# Editing a minibinder against a cupin domain

The starting design is a 92-residue helical minibinder set against the Cupin 2 conserved barrel domain-containing protein of Corynebacterium argentoratense. All structures and binding effects here are computed, and none has been checked by experiment.

Target sequence: MFYSDLFNDAPEPRQGARPAVARLATLPGANIIVFRFAPGQCLNDHTAAHPITVQCVRGELDFTVYTSAPGSTATTTQAFRLRPGRVIHLDAYELHRVDAVDGCDDALLLLTMLTTD

Starting binder: GLSESEKKAEKRAINLLKEQLKELKKMKNKKEYKRIVRKYRIKVRREAKKGTRLYKRFELLFELLEKGDDPFDAGILLFLMFDIEFDFKDNN

The two are predicted to dock like this:
Amino acid sequence: MFYSDLFNDAPEPRQGARPAVARLATLPGANIIVFRFAPGQCLNDHTAAHPITVQCVRGELDFTVYTSAPGSTATTTQAFRLRPGRVIHLDAYELHRVDAVDGCDDALLLLTMLTTD
Amino acid sequence: GLSESEKKAEKRAINLLKEQLKELKKMKNKKEYKRIVRKYRIKVRREAKKGTRLYKRFELLFELLEKGDDPFDAGILLFLMFDIEFDFKDNN
């Protein structure tokens, strides 16, 4: 069993281009991670080795997904404004990025890595 | 899913990436960053055939690593892309 109050357990904000991060738990079938975004911070384009769910549990964040159709070189870009009440699921290896939103000076992203095959 | 050969190649590459992170944490100056990253790019590339998903994941990883110069940022990327554990307690 795992329990967390993310507002208490989130890391202190950090300087630099990347958000602060804390691994809250490594569980059977799931890794629970929180990111804390200060102004101007981002996670650049990347993929994850596992399917993920992401939620913004405080503030707002911009989540961008890049999709290529099978057999196509064209990339479709979808942008989602995350705020409390919104959730995204991505399969492993889908390209995405996360950006702090102008005018929001503190945001929390809950990342759950789904490690069960 | 991955074949048994691809799973073994991924495991060997992940071990190399863990070694890279250890070297990056011990680097004496930022000039060593590029040398270490390029050293491991060569080693890791050997673990996957060109054109495979695994090869493409390594190429994306190293494109991103070579644009940076900070071991903390490299650690974040390795964690996100390959589930490689590192110490997140960086206060700089």

On the binder's fourth helix, Ile76, Phe79 and Leu80 cover a largely hydrophobic target patch that includes Val21, Ile33, Phe35 and Met113. In the following loop, binder Asp83 and Glu85 form salt bridges with target Arg23, while helix 3 rests against target Tyr93.

## F82W, D83F and D90W

Binder Asp83 pairs with target Arg23 and hydrogen-bonds to His50; binder Phe82 and Asp90 graze target Ala49 and Arg14, respectively. The variant is predicted to diminish binding sharply. No reliable pose emerges, possibly because phenylalanine cannot replace the aspartate's polar bonds.

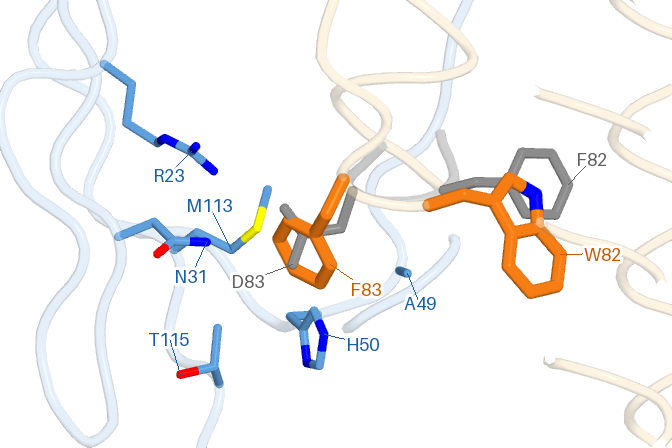
D83F and F82W near target Arg23, Ala49 and His50, with old side chains gray, new ones orange and target residues blue. The close-ups each come from a single predicted structure, whose polar contacts are dashed; the discussion ignores those that don't recur across predictions.

## L80D and F88I

Binder Leu80 nestles against target Phe35, Leu43 and His46, and the binder's loop residue Phe88 against target Val21 and Arg23. Predicted binding diminishes. The binder settles differently, with Asp80 hydrogen-bonding to the target's Arg23 backbone and Ile88 meeting target His46. A charge probably suits the leucine's greasy site poorly.

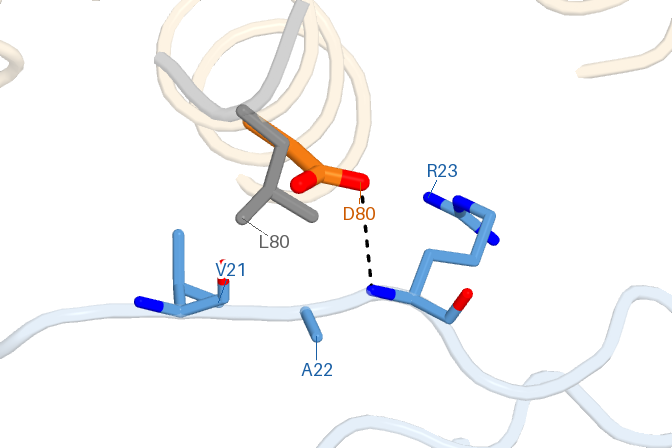
L80D near target Val21, Ala22 and Arg23, with the old binder superimposed on the new pose.

## Y33F, R35K and R57E

Binder Tyr33 and Arg35, on helix 2, make no lasting target contact; Arg57, on helix 3, leans on target Tyr93. Together the edits are predicted to boost binding, and this variant becomes the current lead.

Glu57 keeps the tyrosine contact and adds a hydrogen bond to target Thr47. Binder Met81 trades contact with target His46 for a backbone hydrogen bond to Ala49. A carboxylate accepting a new hydrogen bond plausibly helps, though no edit is tested alone.

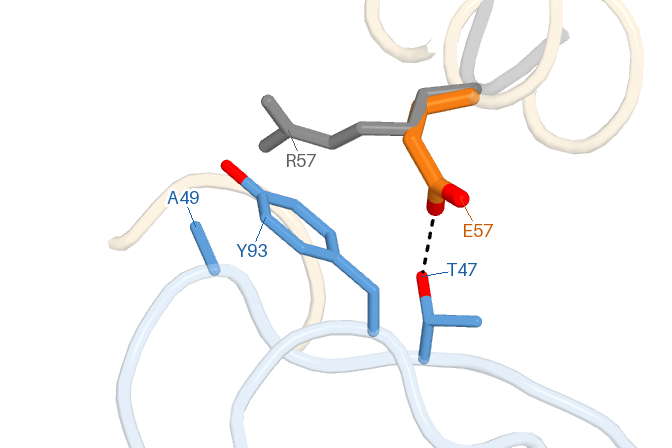
R57E beside target Thr47, Ala49 and Tyr93.

## L80I, M81R and F88H

Binder Leu80 sits against target Phe35, Leu43 and His46, Met81 bonds to target Ala49, and Phe88 covers target Val21 through Arg23. These edits are expected to diminish binding greatly. The variant has no dependable placement, perhaps because it reshapes or polarizes three hydrophobic side chains at once.

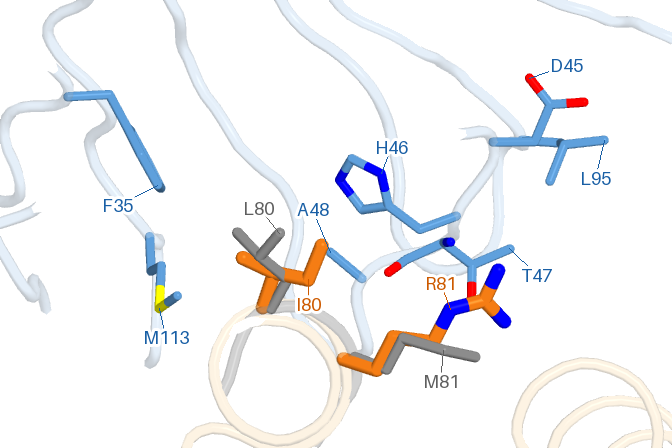
L80I and M81R, overlaid on the earlier pose, near target Phe35, Asp45 and His46.

## E85D

Binder Glu85 reaches from its loop to form a salt bridge with target Arg23. Shortening it is predicted to boost binding, so E85D joins the current lead. Asp85 makes the same bridge, leaving the gain unexplained by contacts; a shorter side chain may lose less freedom on binding.

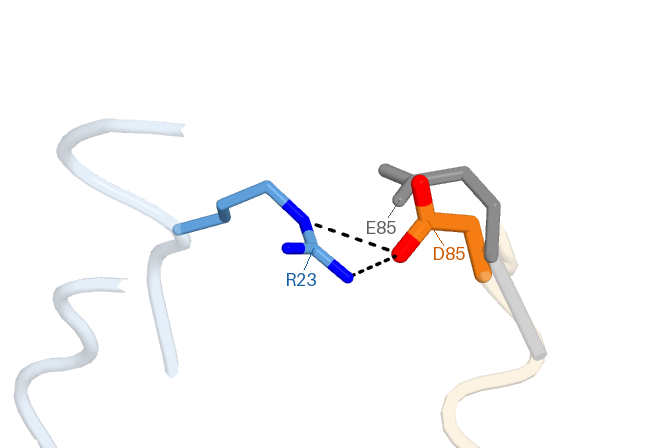
E85D beside target Arg23.

## L60K and F72M

Binder Leu60, on helix 3, brushes target Thr47 and Leu95, while Phe72, on helix 4, lies against target Arg14 and Arg18. Modeled binding diminishes steeply. Lys60 finds no steady partner, Met72 only skims target Arg14, and binder Asp83 loses its hydrogen bond to target His50. A flat ring may support the arginines better than methionine does.

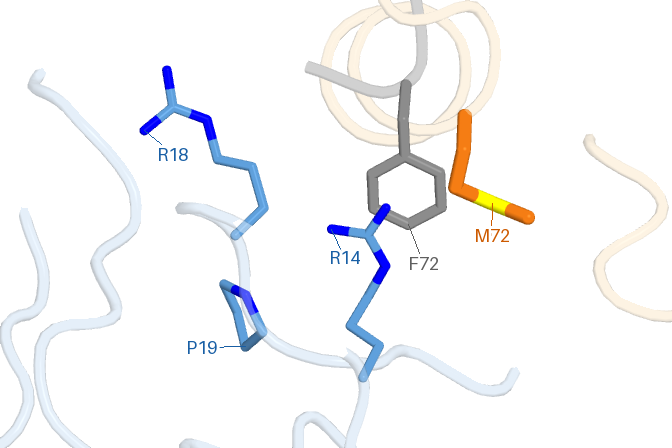
F72M near target Arg14, Arg18 and Pro19.

## F72V and I76P

Binder Phe72 contacts those same arginines, and Ile76 meets target Arg18 and Val21. The pair is predicted to diminish binding severely. Val72 hardly reaches target Arg14, Pro76 retains only target Val21, and binder Leu80 leaves target Leu43 and His46. New salt bridges to target Arg14 apparently cannot compensate. Proline, lacking a backbone amide hydrogen, may distort helix 4.

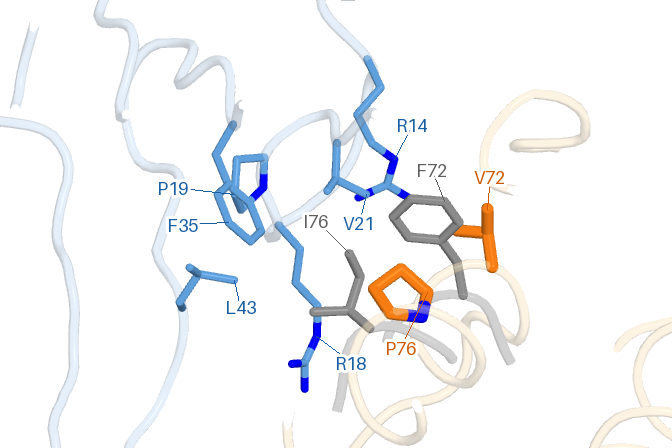
I76P and F72V near target Arg14, Arg18 and Val21.

## D83N

In the current lead, Asp83 pairs with target Arg23 and hydrogen-bonds to Asn31 and His50. Its neutral counterpart is predicted to diminish binding. Asn83 hydrogen-bonds to target Arg23 and Asn31, but the salt bridge and histidine contact disappear. Since the side chains are similar in size, the charge probably matters.

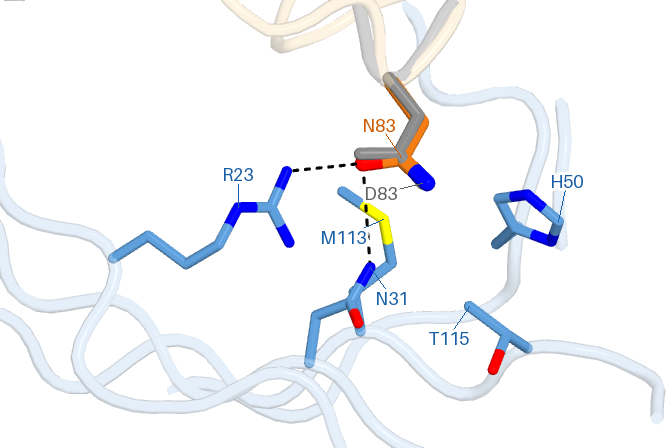
D83N among target Arg23, Asn31 and His50.

## E57D, L60P and D73L

Binder Glu57 hydrogen-bonds to target Thr47, which Leu60 grazes, and binder Asp73, on helix 4, pairs with target Arg18. Computed binding is greatly diminished. Asp57 and Pro60 hold no stable contact, and Leu73 touches target Arg18 and Asn44 without a salt bridge. Binder Arg53 also leaves target Tyr93, suggesting that proline disturbs helix 3.

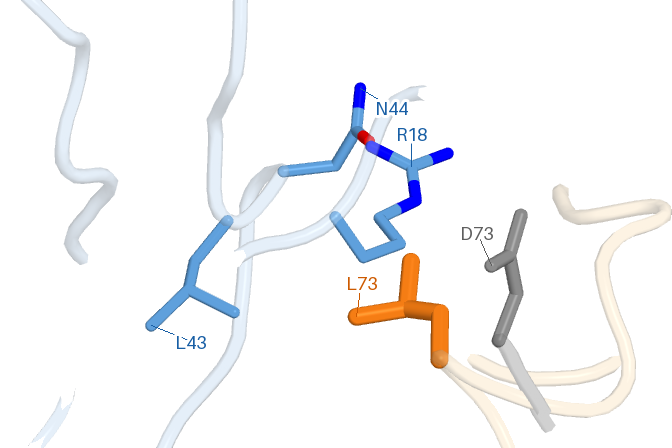
D73L near target Arg18, Leu43 and Asn44.

## L64K, D73Q and D85W

Binder Leu64, on helix 3, lightly touches target Asp45; binder Asp73 and Asp85 pair with target Arg18 and Arg23. The prediction is for much diminished binding. No convincing complex forms, plausibly because two arginines lose acidic partners together.

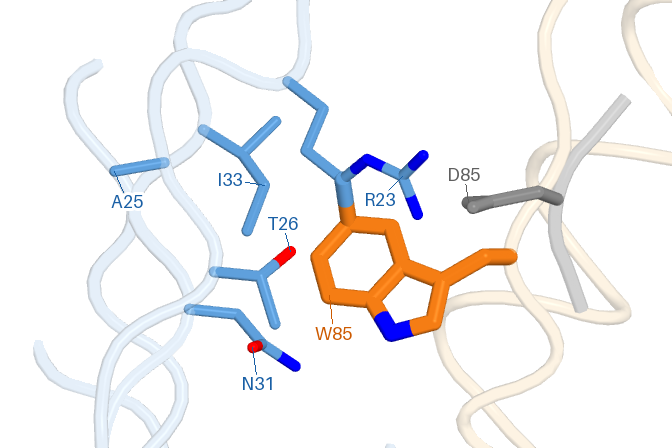
D85W near target Arg23, Asn31 and Ile33.

## F72D and L80F

Binder Phe72 rests on target Arg14 and Arg18, and Leu80 on target Phe35, Leu43 and His46. This combination is predicted to diminish binding. Asp72 gains a salt bridge to target Arg18, and Phe80 reaches further, to target Ile33, Leu111 and Met113. However, the pose shifts, and binder Asp83 loses its bonds to target Arg23 and Asn31. The extra packing may come at the expense of that polar anchor.

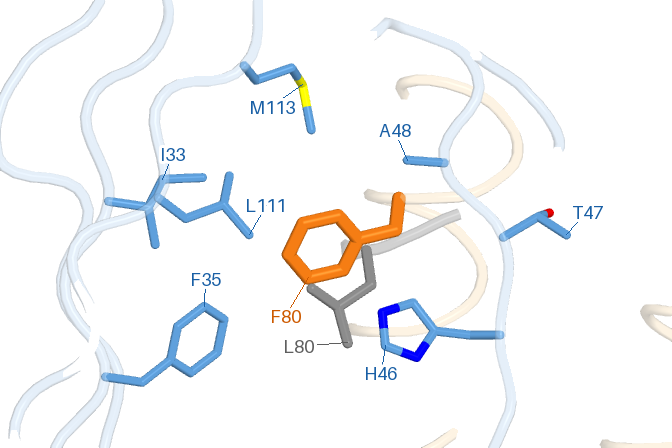
L80F among target Ile33, Phe35, His46 and Met113.

## I14K and F79M

Binder Ile14, on helix 1, has no regular target partner, while Phe79 touches target Arg23, Ile33 and Met113. A boost in binding is predicted, and both edits enter the current lead.

Met79 keeps only target Ile33, but its neighbors adjust: Phe72 reaches target Val21, Ile76 reaches target Phe35, and Leu80 leaves target Leu43 while taking over Met81's backbone bond to target Ala49. Flexible methionine may let helix 4 seat better. Binder Lys14 stays off the interface, though it could contribute indirectly.

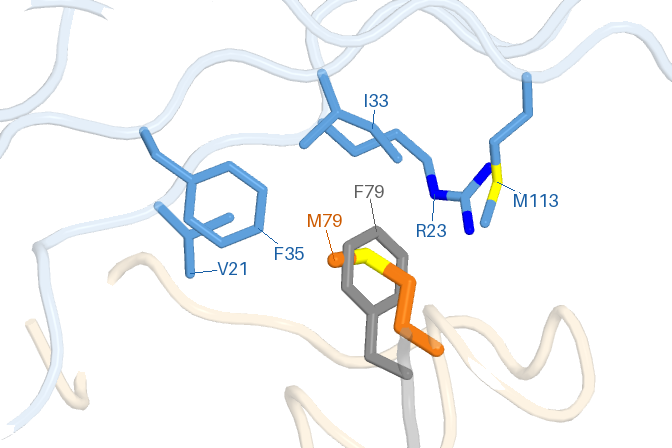
F79M near target Arg23, Ile33 and Met113.

## E57D and L60F

Binder Glu57 engages target Thr47 and Tyr93, and Leu60 skims target Thr47 and Leu95. Binding is expected to diminish. Phe60 gains packing against target His46 and Leu95, but Asp57 loses the threonine, and binder Ile76 leaves target Phe35. Both Asp57 variants lack the hydrogen bond, suggesting that aspartate is too short here.

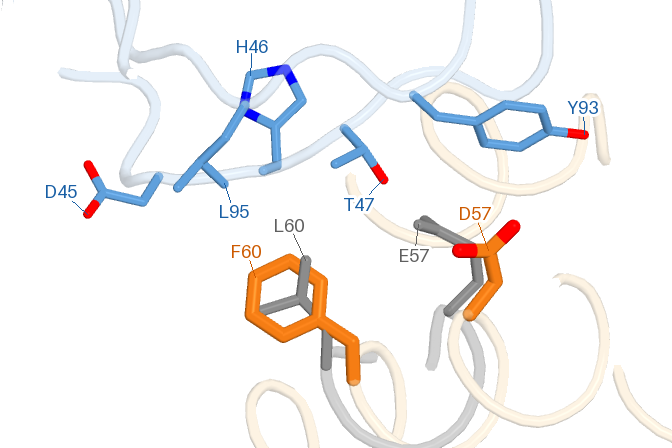
L60F and E57D near target His46, Thr47, Tyr93 and Leu95.

## M79Y

Binder Met79 lies against target Ile33. Tyrosine is predicted to diminish binding substantially. It hydrogen-bonds to target Asn31 and adds contact with Met113, yet binder Ile76 loses target Arg18 and Phe35, and binder Asp83 loses its salt bridge. The rigid, polar-tipped ring probably displaces its neighbors.

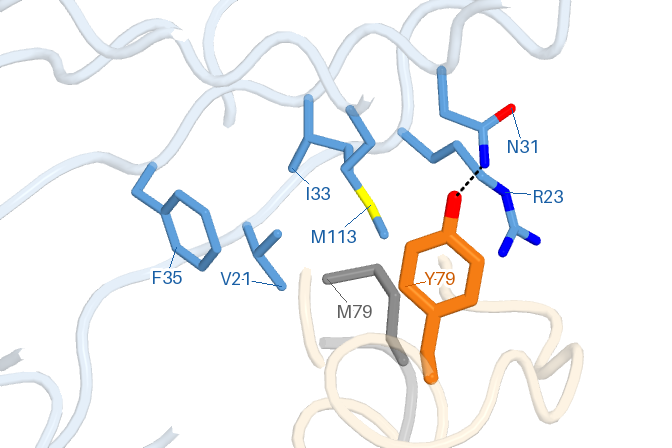
M79Y near target Arg23, Asn31, Ile33 and Met113.

## T52S, G68S and N91F

Of these binder loop residues, only Asn91 contacts the target, glancing off Arg14. Predicted binding is essentially unchanged, and the current lead stays. None of the new side chains holds a contact. Added packing by binder Ile76 and Met79 may offset the loss of Asp83's salt bridge.

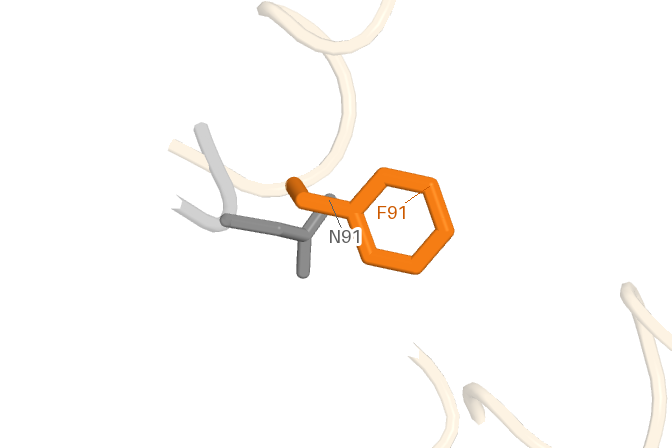
N91F, with no target residue close enough to draw.

## Q20A and E63S

Binder Gln20, on helix 1, and Glu63, on helix 3, lack persistent target contacts. The edits leave modeled binding about level and are not kept. Their replacements also sit clear of the target, which likely explains the indifference.

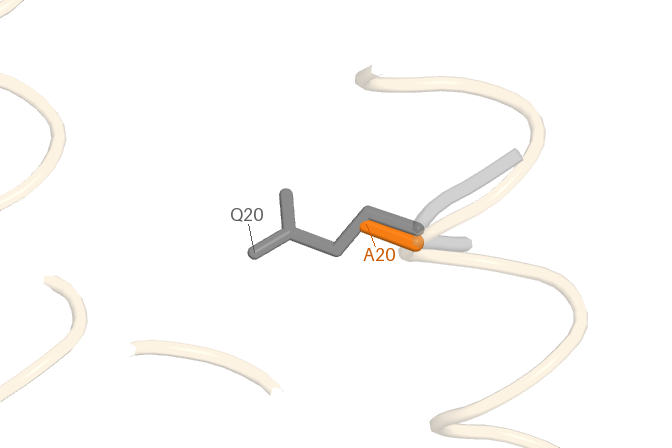
Q20A, with no target residue within drawing range.

## L77F

Binder Leu77, on helix 4, just reaches target His46. Binding is predicted to hold steady, so the current lead stands. Phe77 presses against target Arg18 and His46, while binder Ile76 leaves that arginine and binder Asp73 switches its salt bridge to target Arg14. Gains and losses seem to cancel.

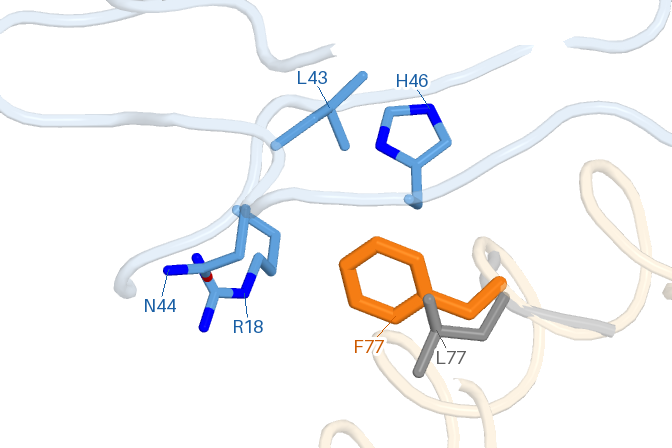
L77F near target Arg18 and His46.

## What this target wants from a binder

The best design carries I14K, Y33F, R35K, R57E, F79M and E85D. Its interface is modeled with confidence, and together the edits are predicted to boost binding greatly over the start.

Final binder: GLSESEKKAEKRAKNLLKEQLKELKKMKNKKEFKKIVRKYRIKVRREAKKGTRLYKEFELLFELLEKGDDPFDAGILLMLMFDIDFDFKDNN

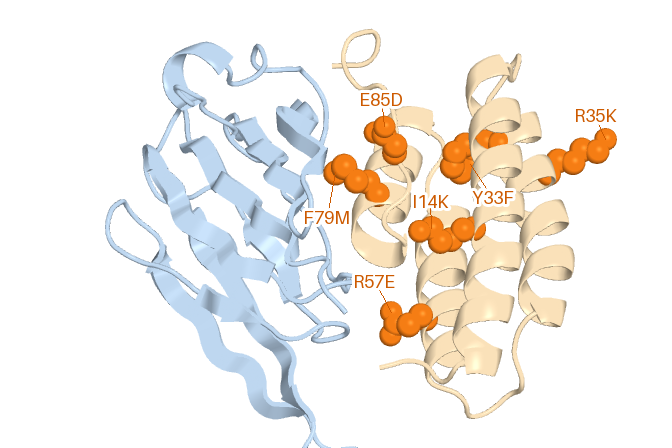
The final complex, with the target pale blue, the binder pale orange and side chains that differ from the start as orange spheres.

The predictions favor a hydrophobic face on binder helix 4: aromatic Phe72 against target Arg14 and Arg18, aliphatic Ile76 and Leu80 around target Phe35, and flexible Met79 on target Ile33. Binder Phe88 adds cover over target Val21.

Around that face, they favor acids of suitable reach: Glu57 for target Thr47, Asp73 for target Arg18, and Asp83 and Asp85 for target Arg23. Single edits support the preferences at binder positions 79, 83 and 85; the others rest on combined edits.

They argue against prolines in the contacting helices, charge at binder position 80, removal of the interface acids, and aromatic bulk at 79 or 80, where a side chain can gain contacts while its neighbors lose theirs.